Editing a minibinder against a Streptomyces DUF6907 protein

The starting design is a helical minibinder of 90 residues, modelled against a DUF6907 domain-containing protein from Streptomyces. The target sequence may represent just one domain of that protein.

Target: MVATTRPKIEAGRHPLIKNLSSPESRYRMTVAIPSPSGERLVPASVRGQIVHVSCPDWCVVDHAAADEHHLEDVSHLGKQLSMTAPVGLTGSEDVLVAHVSQWPFSGETHPYLALDATGCGEFSELTKVQALAFADQLVAHAAQLRALAASITD

Starting design: GIEERIDELVEELKEAEEGYEEIIYDFFFELIDEGYDREEMRGAFKEAHQKILEKLKGASKEKREETLAALREVQKMAFAKLEKLKRRRQ

Folding the sequences together gives this model.
């Protein structure tokens, strides 16, 4: 999930500030102990100020670079899955766009699968059960599409 | 109504030589500011897509493709904005 992405017009955002990278931290970590939840504290920019947020291992967002206007706009996005489908006469578009998503500071905070089936930019929120059920539907549909394609006469 | 406003948008796009994304952006983000919800916006984008296909049949292939690409980009931006607005109201 990304905010409005207009080219170059929004280049006036605050620069990234990484003031916690001091080489003189108060003690040396002797062992990198994973967080019990699989999460880590990372810097995030909110109105140009650095706050630290809990960020799950699957999140690929550079929260310091994103610079959100409100804490509630900070979100975790996983690696994106998509497929290219033909559109119109000669074009193509990404469809079945999906990633794990979570809004830790806004309403319900459970992770879910964000799914944009049509590529229009509108994401549905699927629970794990719903996402697995939809995946099953895709497998079945793909089998039927193969059969349909095989029926085309040359 | 909204159908007439979309007709006017498409006529503006037909006459334009460039800047399609900005024209489309200004139109749909004004609808968001006016309080159109997710379902209304989905319908408006669908209608705009259909009317571009119908009314720009006579335009160059390049113009048709650029206009539709611009519409898709604005649509992605609009729904991203609508998602953030929904989250703030919860």

The binder rests mainly on its fourth helix, which lays basic side chains along an acidic surface. Binder R72 and K76 pair with target E93, K84 with E68, K86 and R87 with E125, and R88 with D73. Between these salt bridges, binder Q75 and F79 lie against the target's C120–G121–E122 loop, while E83, K84 and R87 gather around target W103. From the third helix, R38 and R42 reach target E122, and from the second, Y25 touches target R6.

All structures and outcomes here come from computation, not from experiment. Each candidate is made from the best design so far and compared with it.

1. F79W ranks better and becomes the best design so far. The tryptophan covers target G121 and E122, just as the phenylalanine does. Glycine leaves the backbone exposed, so a broader flat ring plausibly fits well here. The pose also shifts, and binder R38 loses its packing on target E122 and its hydrogen bond to the F123 backbone, so the ring may not be the whole explanation.

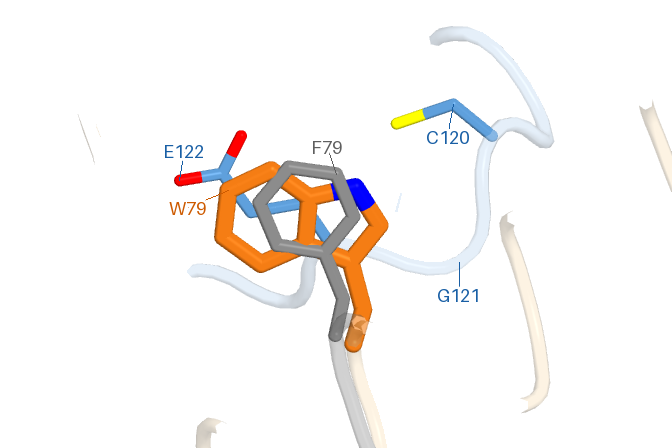
F79W beside target C120, G121 and E122, with the old side chain gray, the new one orange and the target's residues blue. These views use one predicted model apiece and draw its polar contacts as dashes; the text follows the consensus of the predictions, so the two can differ.

2. K86R is predicted to be harmless but brings no gain, and K86 stays. In the current pose the lysine only grazes target E125, whereas arginine forms a salt bridge with it. The binder shifts, and its R87 trades a hydrogen bond to target Y112 for one to the E108 backbone. The new charge pair may be offset by this rearrangement.

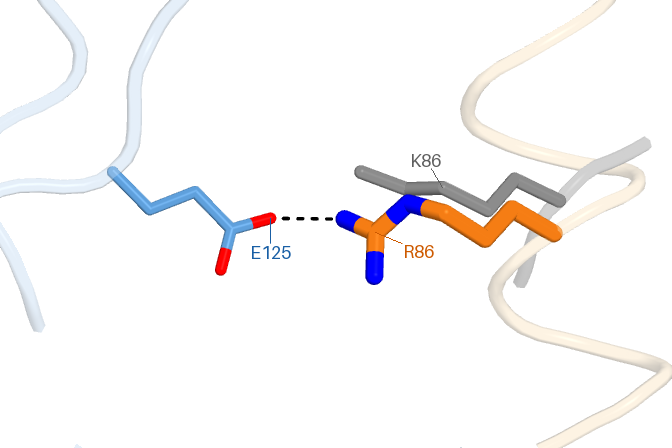
K86R next to target E125.

3. Y25E+E65D+E73K+W79R ranks far worse and is dropped. Beforehand, binder Y25 touches target V2, E65 touches L89, W79 covers G121 and E122, and E73 has no lasting contact. Afterwards the binder cannot be placed reliably. Losing the ring over the glycine loop is a reasonable suspect, but the four edits cannot be separated.

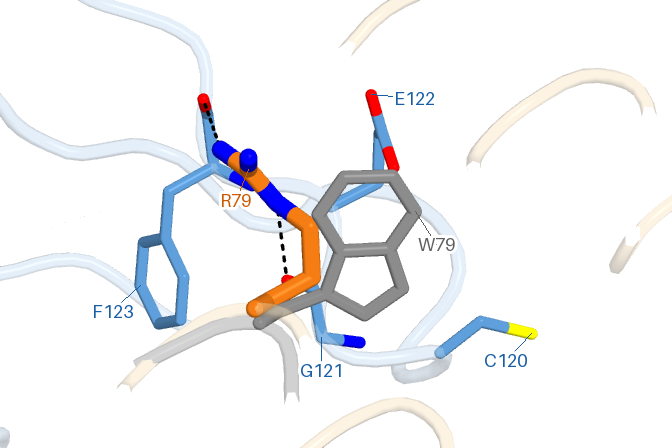
W79R with target C120, G121, E122 and F123.

4. K76Y is predicted to be harmful, so the lysine remains. Binder K76 lies against target G121, and with tyrosine there the model finds no dependable pose. A rigid ring may suit this spot less than a flexible, positive side chain, though there are no trustworthy new contacts to confirm it.

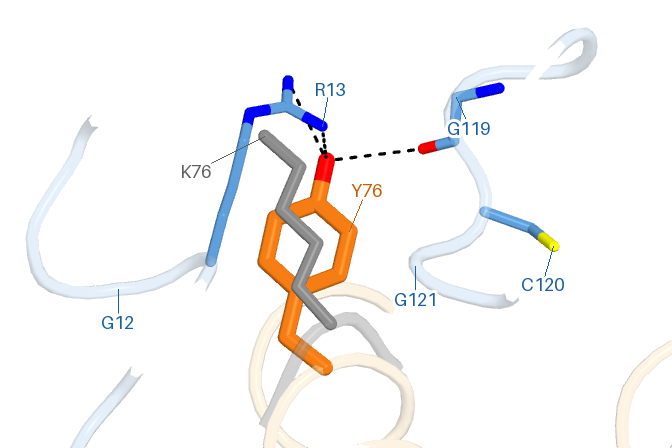
K76Y with target G12, R13, G119, C120 and G121.

5. R87K ranks better and is carried forward. Lysine keeps the packing on target W103 and the salt bridge to E125, but gives up the hydrogen bonds to S106 and Y112. Binder E83 now bonds to target Y112 instead. The slimmer side chain perhaps makes room for that neighbour while still supplying the charge.

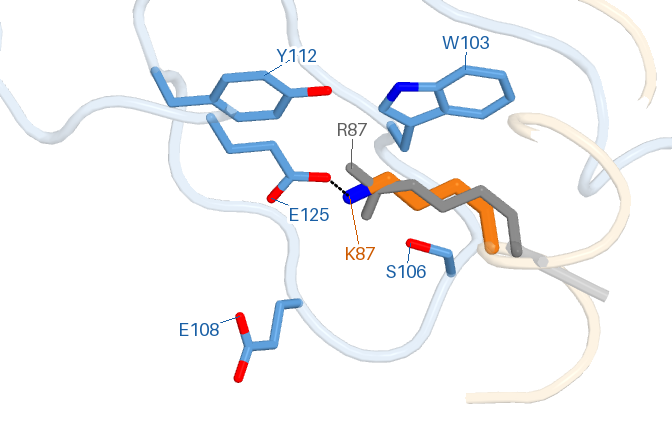
R87K among target W103, S106, E108, Y112 and E125.

6. K61Y+Q90L is predicted to be helpful, and both edits are kept. Binder K61 has no steady partner, but the tyrosine hydrogen-bonds to target T90. At the binder's tip, glutamine only brushes target S106, G107 and E108, while leucine packs against E108, presumably along its carbon stem. Binder K87 also gains a backbone hydrogen bond to target S106. Either edit, or both, could account for the gain.

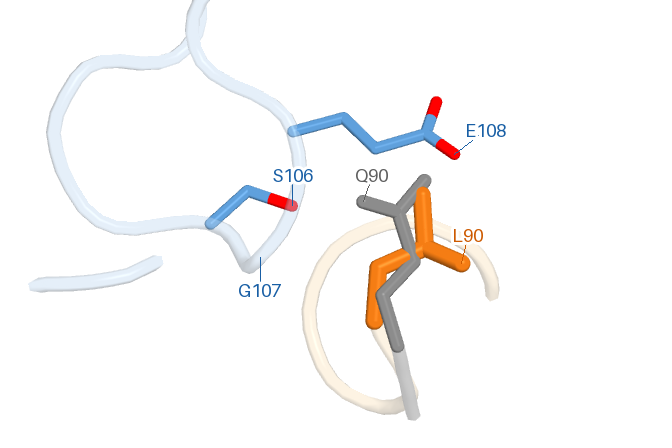
Q90L beside target S106, G107 and E108.

7. With Y25D+R38S, the candidate ranks better and takes over as the best design so far. Binder Y25 packs against target R6 and I9, and aspartate replaces this with a salt bridge to R6. Around that arginine, binder F29 gains contact while E22 and D26 lose theirs. S38 is too short to do more than graze target E122, so the salt bridge from R38 disappears. These exchanges offer no clear reason for the improvement.

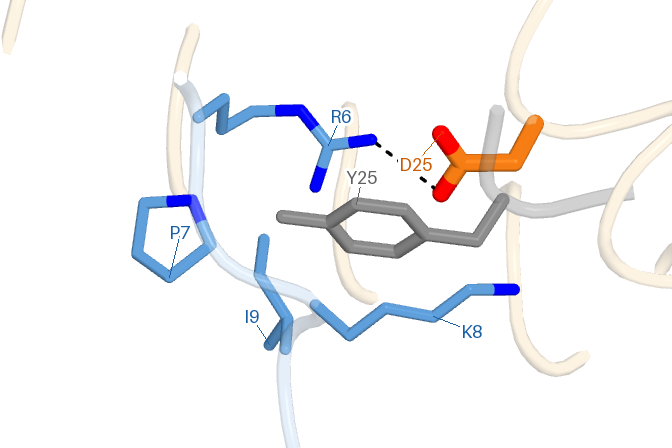
Y25D with target R6, P7, K8 and I9.

8. D33N+Q75W+K84V+K86I is predicted to be very harmful and is discarded. No reliable pose remains. Binder D33 has no steady contact to lose, and Q75 only skims target C120, although tryptophan might crowd that loop. K84, however, pairs with target E68 and packs against D73 and W103, and K86 pairs with E125. Removing both charges from an acidic surface could be costly, but no single edit can be blamed.

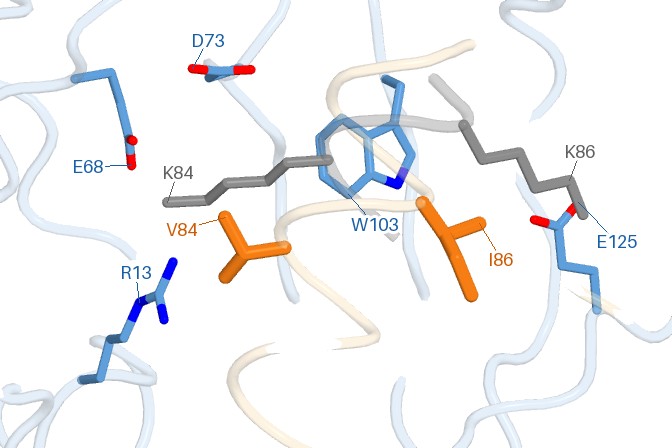
K84V and K86I, laid onto the earlier design's pose, with target R13, E68, D73, W103 and E125.

9. D25Y+S38R+R72K+Q75S ranks better, and all four edits go forward. The first two undo candidate 7: R38 recovers its salt bridge to target E122, while binder positions 25 and 29 lose their contacts with R6. K72 packs on and pairs with target E93 just as arginine does. Where Q75 only skims target C120, serine hydrogen-bonds to its backbone. A short polar side chain may suit this close approach, though the gain belongs to the group.

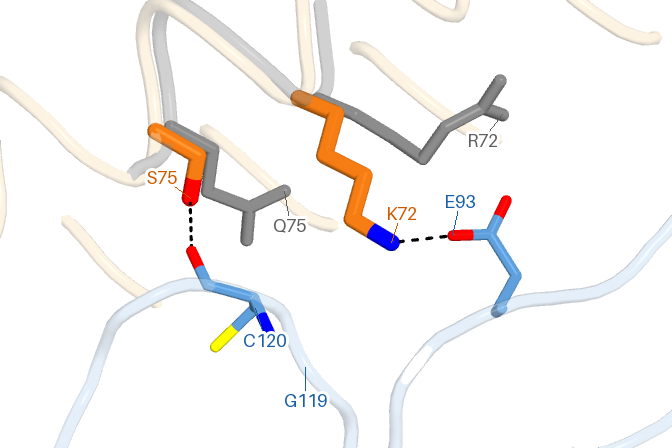
R72K and Q75S with target E93, G119 and C120.

10. Y20E+K72R leaves the ranking about where it is, and neither edit is adopted. Binder position 20 has no steady contact with either side chain. R72 keeps the salt bridge to target E93, and adds packing on G119 and a hydrogen bond to the T118 backbone. Since these additions bring no evident benefit, either basic residue seems adequate here.

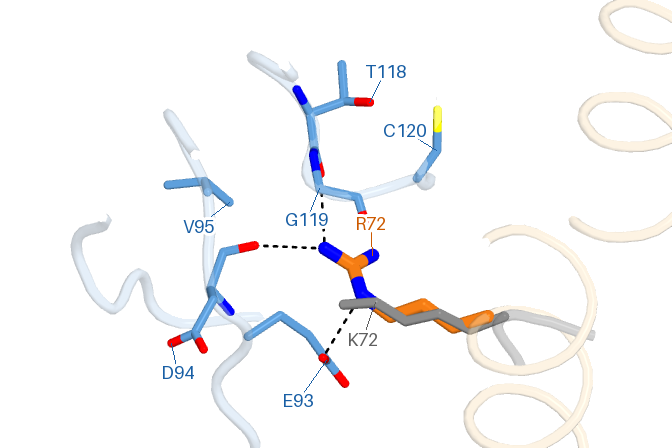
K72R with target E93, D94, V95, T118, G119 and C120.

11. R88Y ranks far worse, and the arginine stays. Binder R88 packs against target H70 and forms a salt bridge with D73. Tyrosine touches E72 and D73 and hydrogen-bonds to the latter, but carries no charge. Binder K84 also loses its packing on target W103, and L90 its packing on E108, although R38 gains some on E122. The likely lesson is that a neutral hydrogen bond cannot replace the charge pair holding this end of the helix.

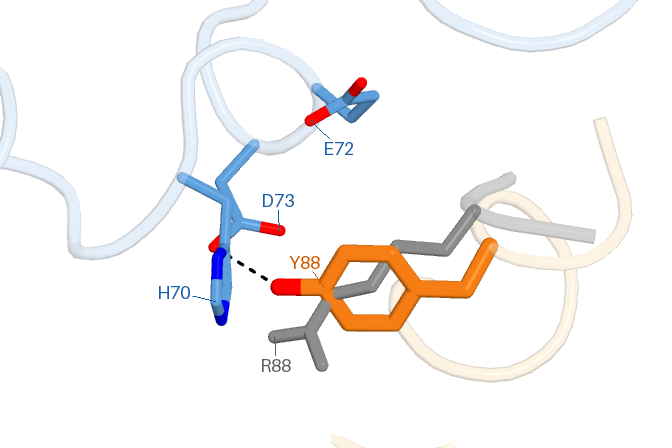
R88Y with target H70, E72 and D73.

12. K86I is predicted to be harmless, with no advantage that would displace the lysine. The salt bridge to target E125 disappears, isoleucine finds no steady partner, and the pose shifts. That bridge appears dispensable, perhaps because binder K87 also serves E125. This makes K86I a less likely sole cause of the drop in candidate 8.

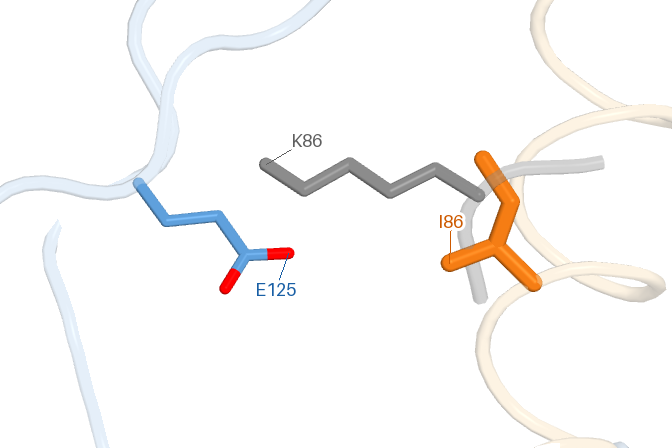
K86I next to target E125.

13. E83M+L90H makes little difference to the ranking and is set aside. Methionine keeps the packing on target W103 and touches E125, relieving the like-charge pairing there but losing the hydrogen bond to Y112. Histidine rests on target S106 and G107, without the leucine's packing on E108 or its backbone bond to G107. Binder K87 loses its backbone bond to S106 too. Gains and losses may simply cancel.

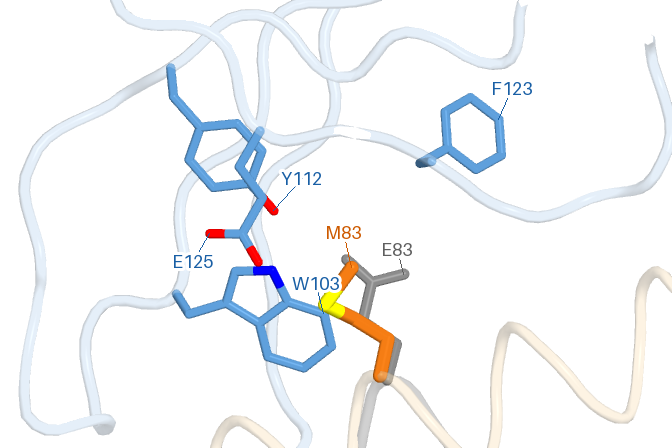
E83M with target W103, Y112, F123 and E125.

14. K76I ranks worse and is not kept. Lysine and isoleucine both make only glancing contact with target G119, C120 and G121, so the contacts do not explain the result. Both replacements tried here remove a flexible, positive side chain, which may matter near so acidic a surface.

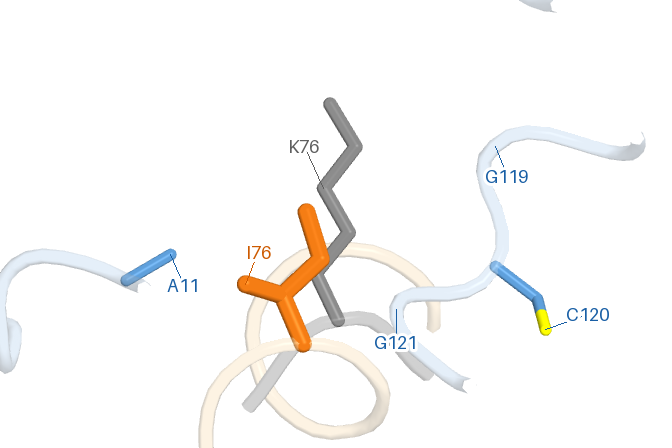
K76I with target A11, G119, C120 and G121.

15. S75A is predicted to be harmful, so serine stays. Removing just the hydroxyl eliminates the hydrogen bond to the target's C120 backbone and leaves only a faint touch. Small size alone is apparently not enough, which supports a role for this bond in candidate 9.

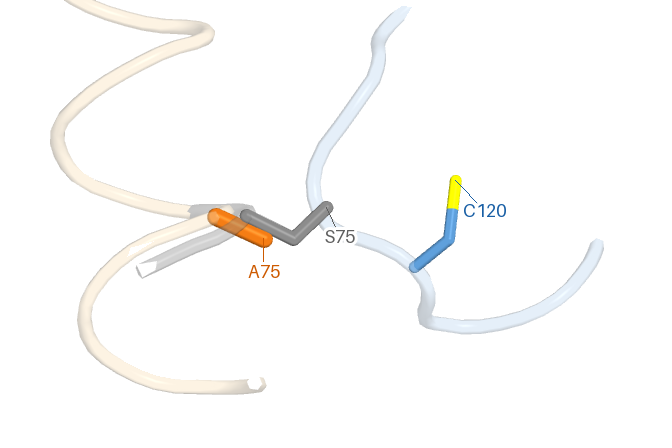
S75A beside target C120.

The best design overall is candidate 9, which differs from the start by K61Y+R72K+Q75S+F79W+R87K+Q90L. It ranks far better than the starting design, and its interface is predicted with confidence.

Final design: GIEERIDELVEELKEAEEGYEEIIYDFFFELIDEGYDREEMRGAFKEAHQKILEKLKGASYEKREETLAALKEVSKMAWAKLEKLKKRRL

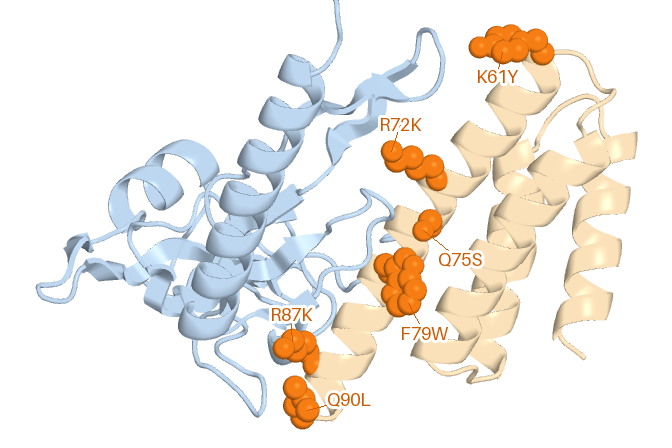
The whole final complex, with the target pale blue, the binder pale orange and the side chains that differ from the start as orange spheres.

For this target, the predictions favor a helix that matches acidic residues with basic ones: binder R88 at target D73, K84 at E68, K87 at E125, and lysine or arginine at position 72 facing E93. R88 has the clearest individual support, and lysine is preferred to arginine at 87. Binder R38 and R42 add salt bridges to target E122, though a design can improve without the one from R38.

Against the target's G119–E122 loop, the predictions favor a small hydrogen-bond donor at binder position 75, lysine at 76 and a broad aromatic ring at 79. Binder positions 83, 84 and 87 supply packing around target W103, and L90 rests on E108. Position 86 is forgiving, and 83 and 90 tolerate the joint change tried. The edits to avoid are those that trade the charge at 88 for tyrosine, put a ring or branched hydrophobic side chain at 76, or strip the hydroxyl from 75.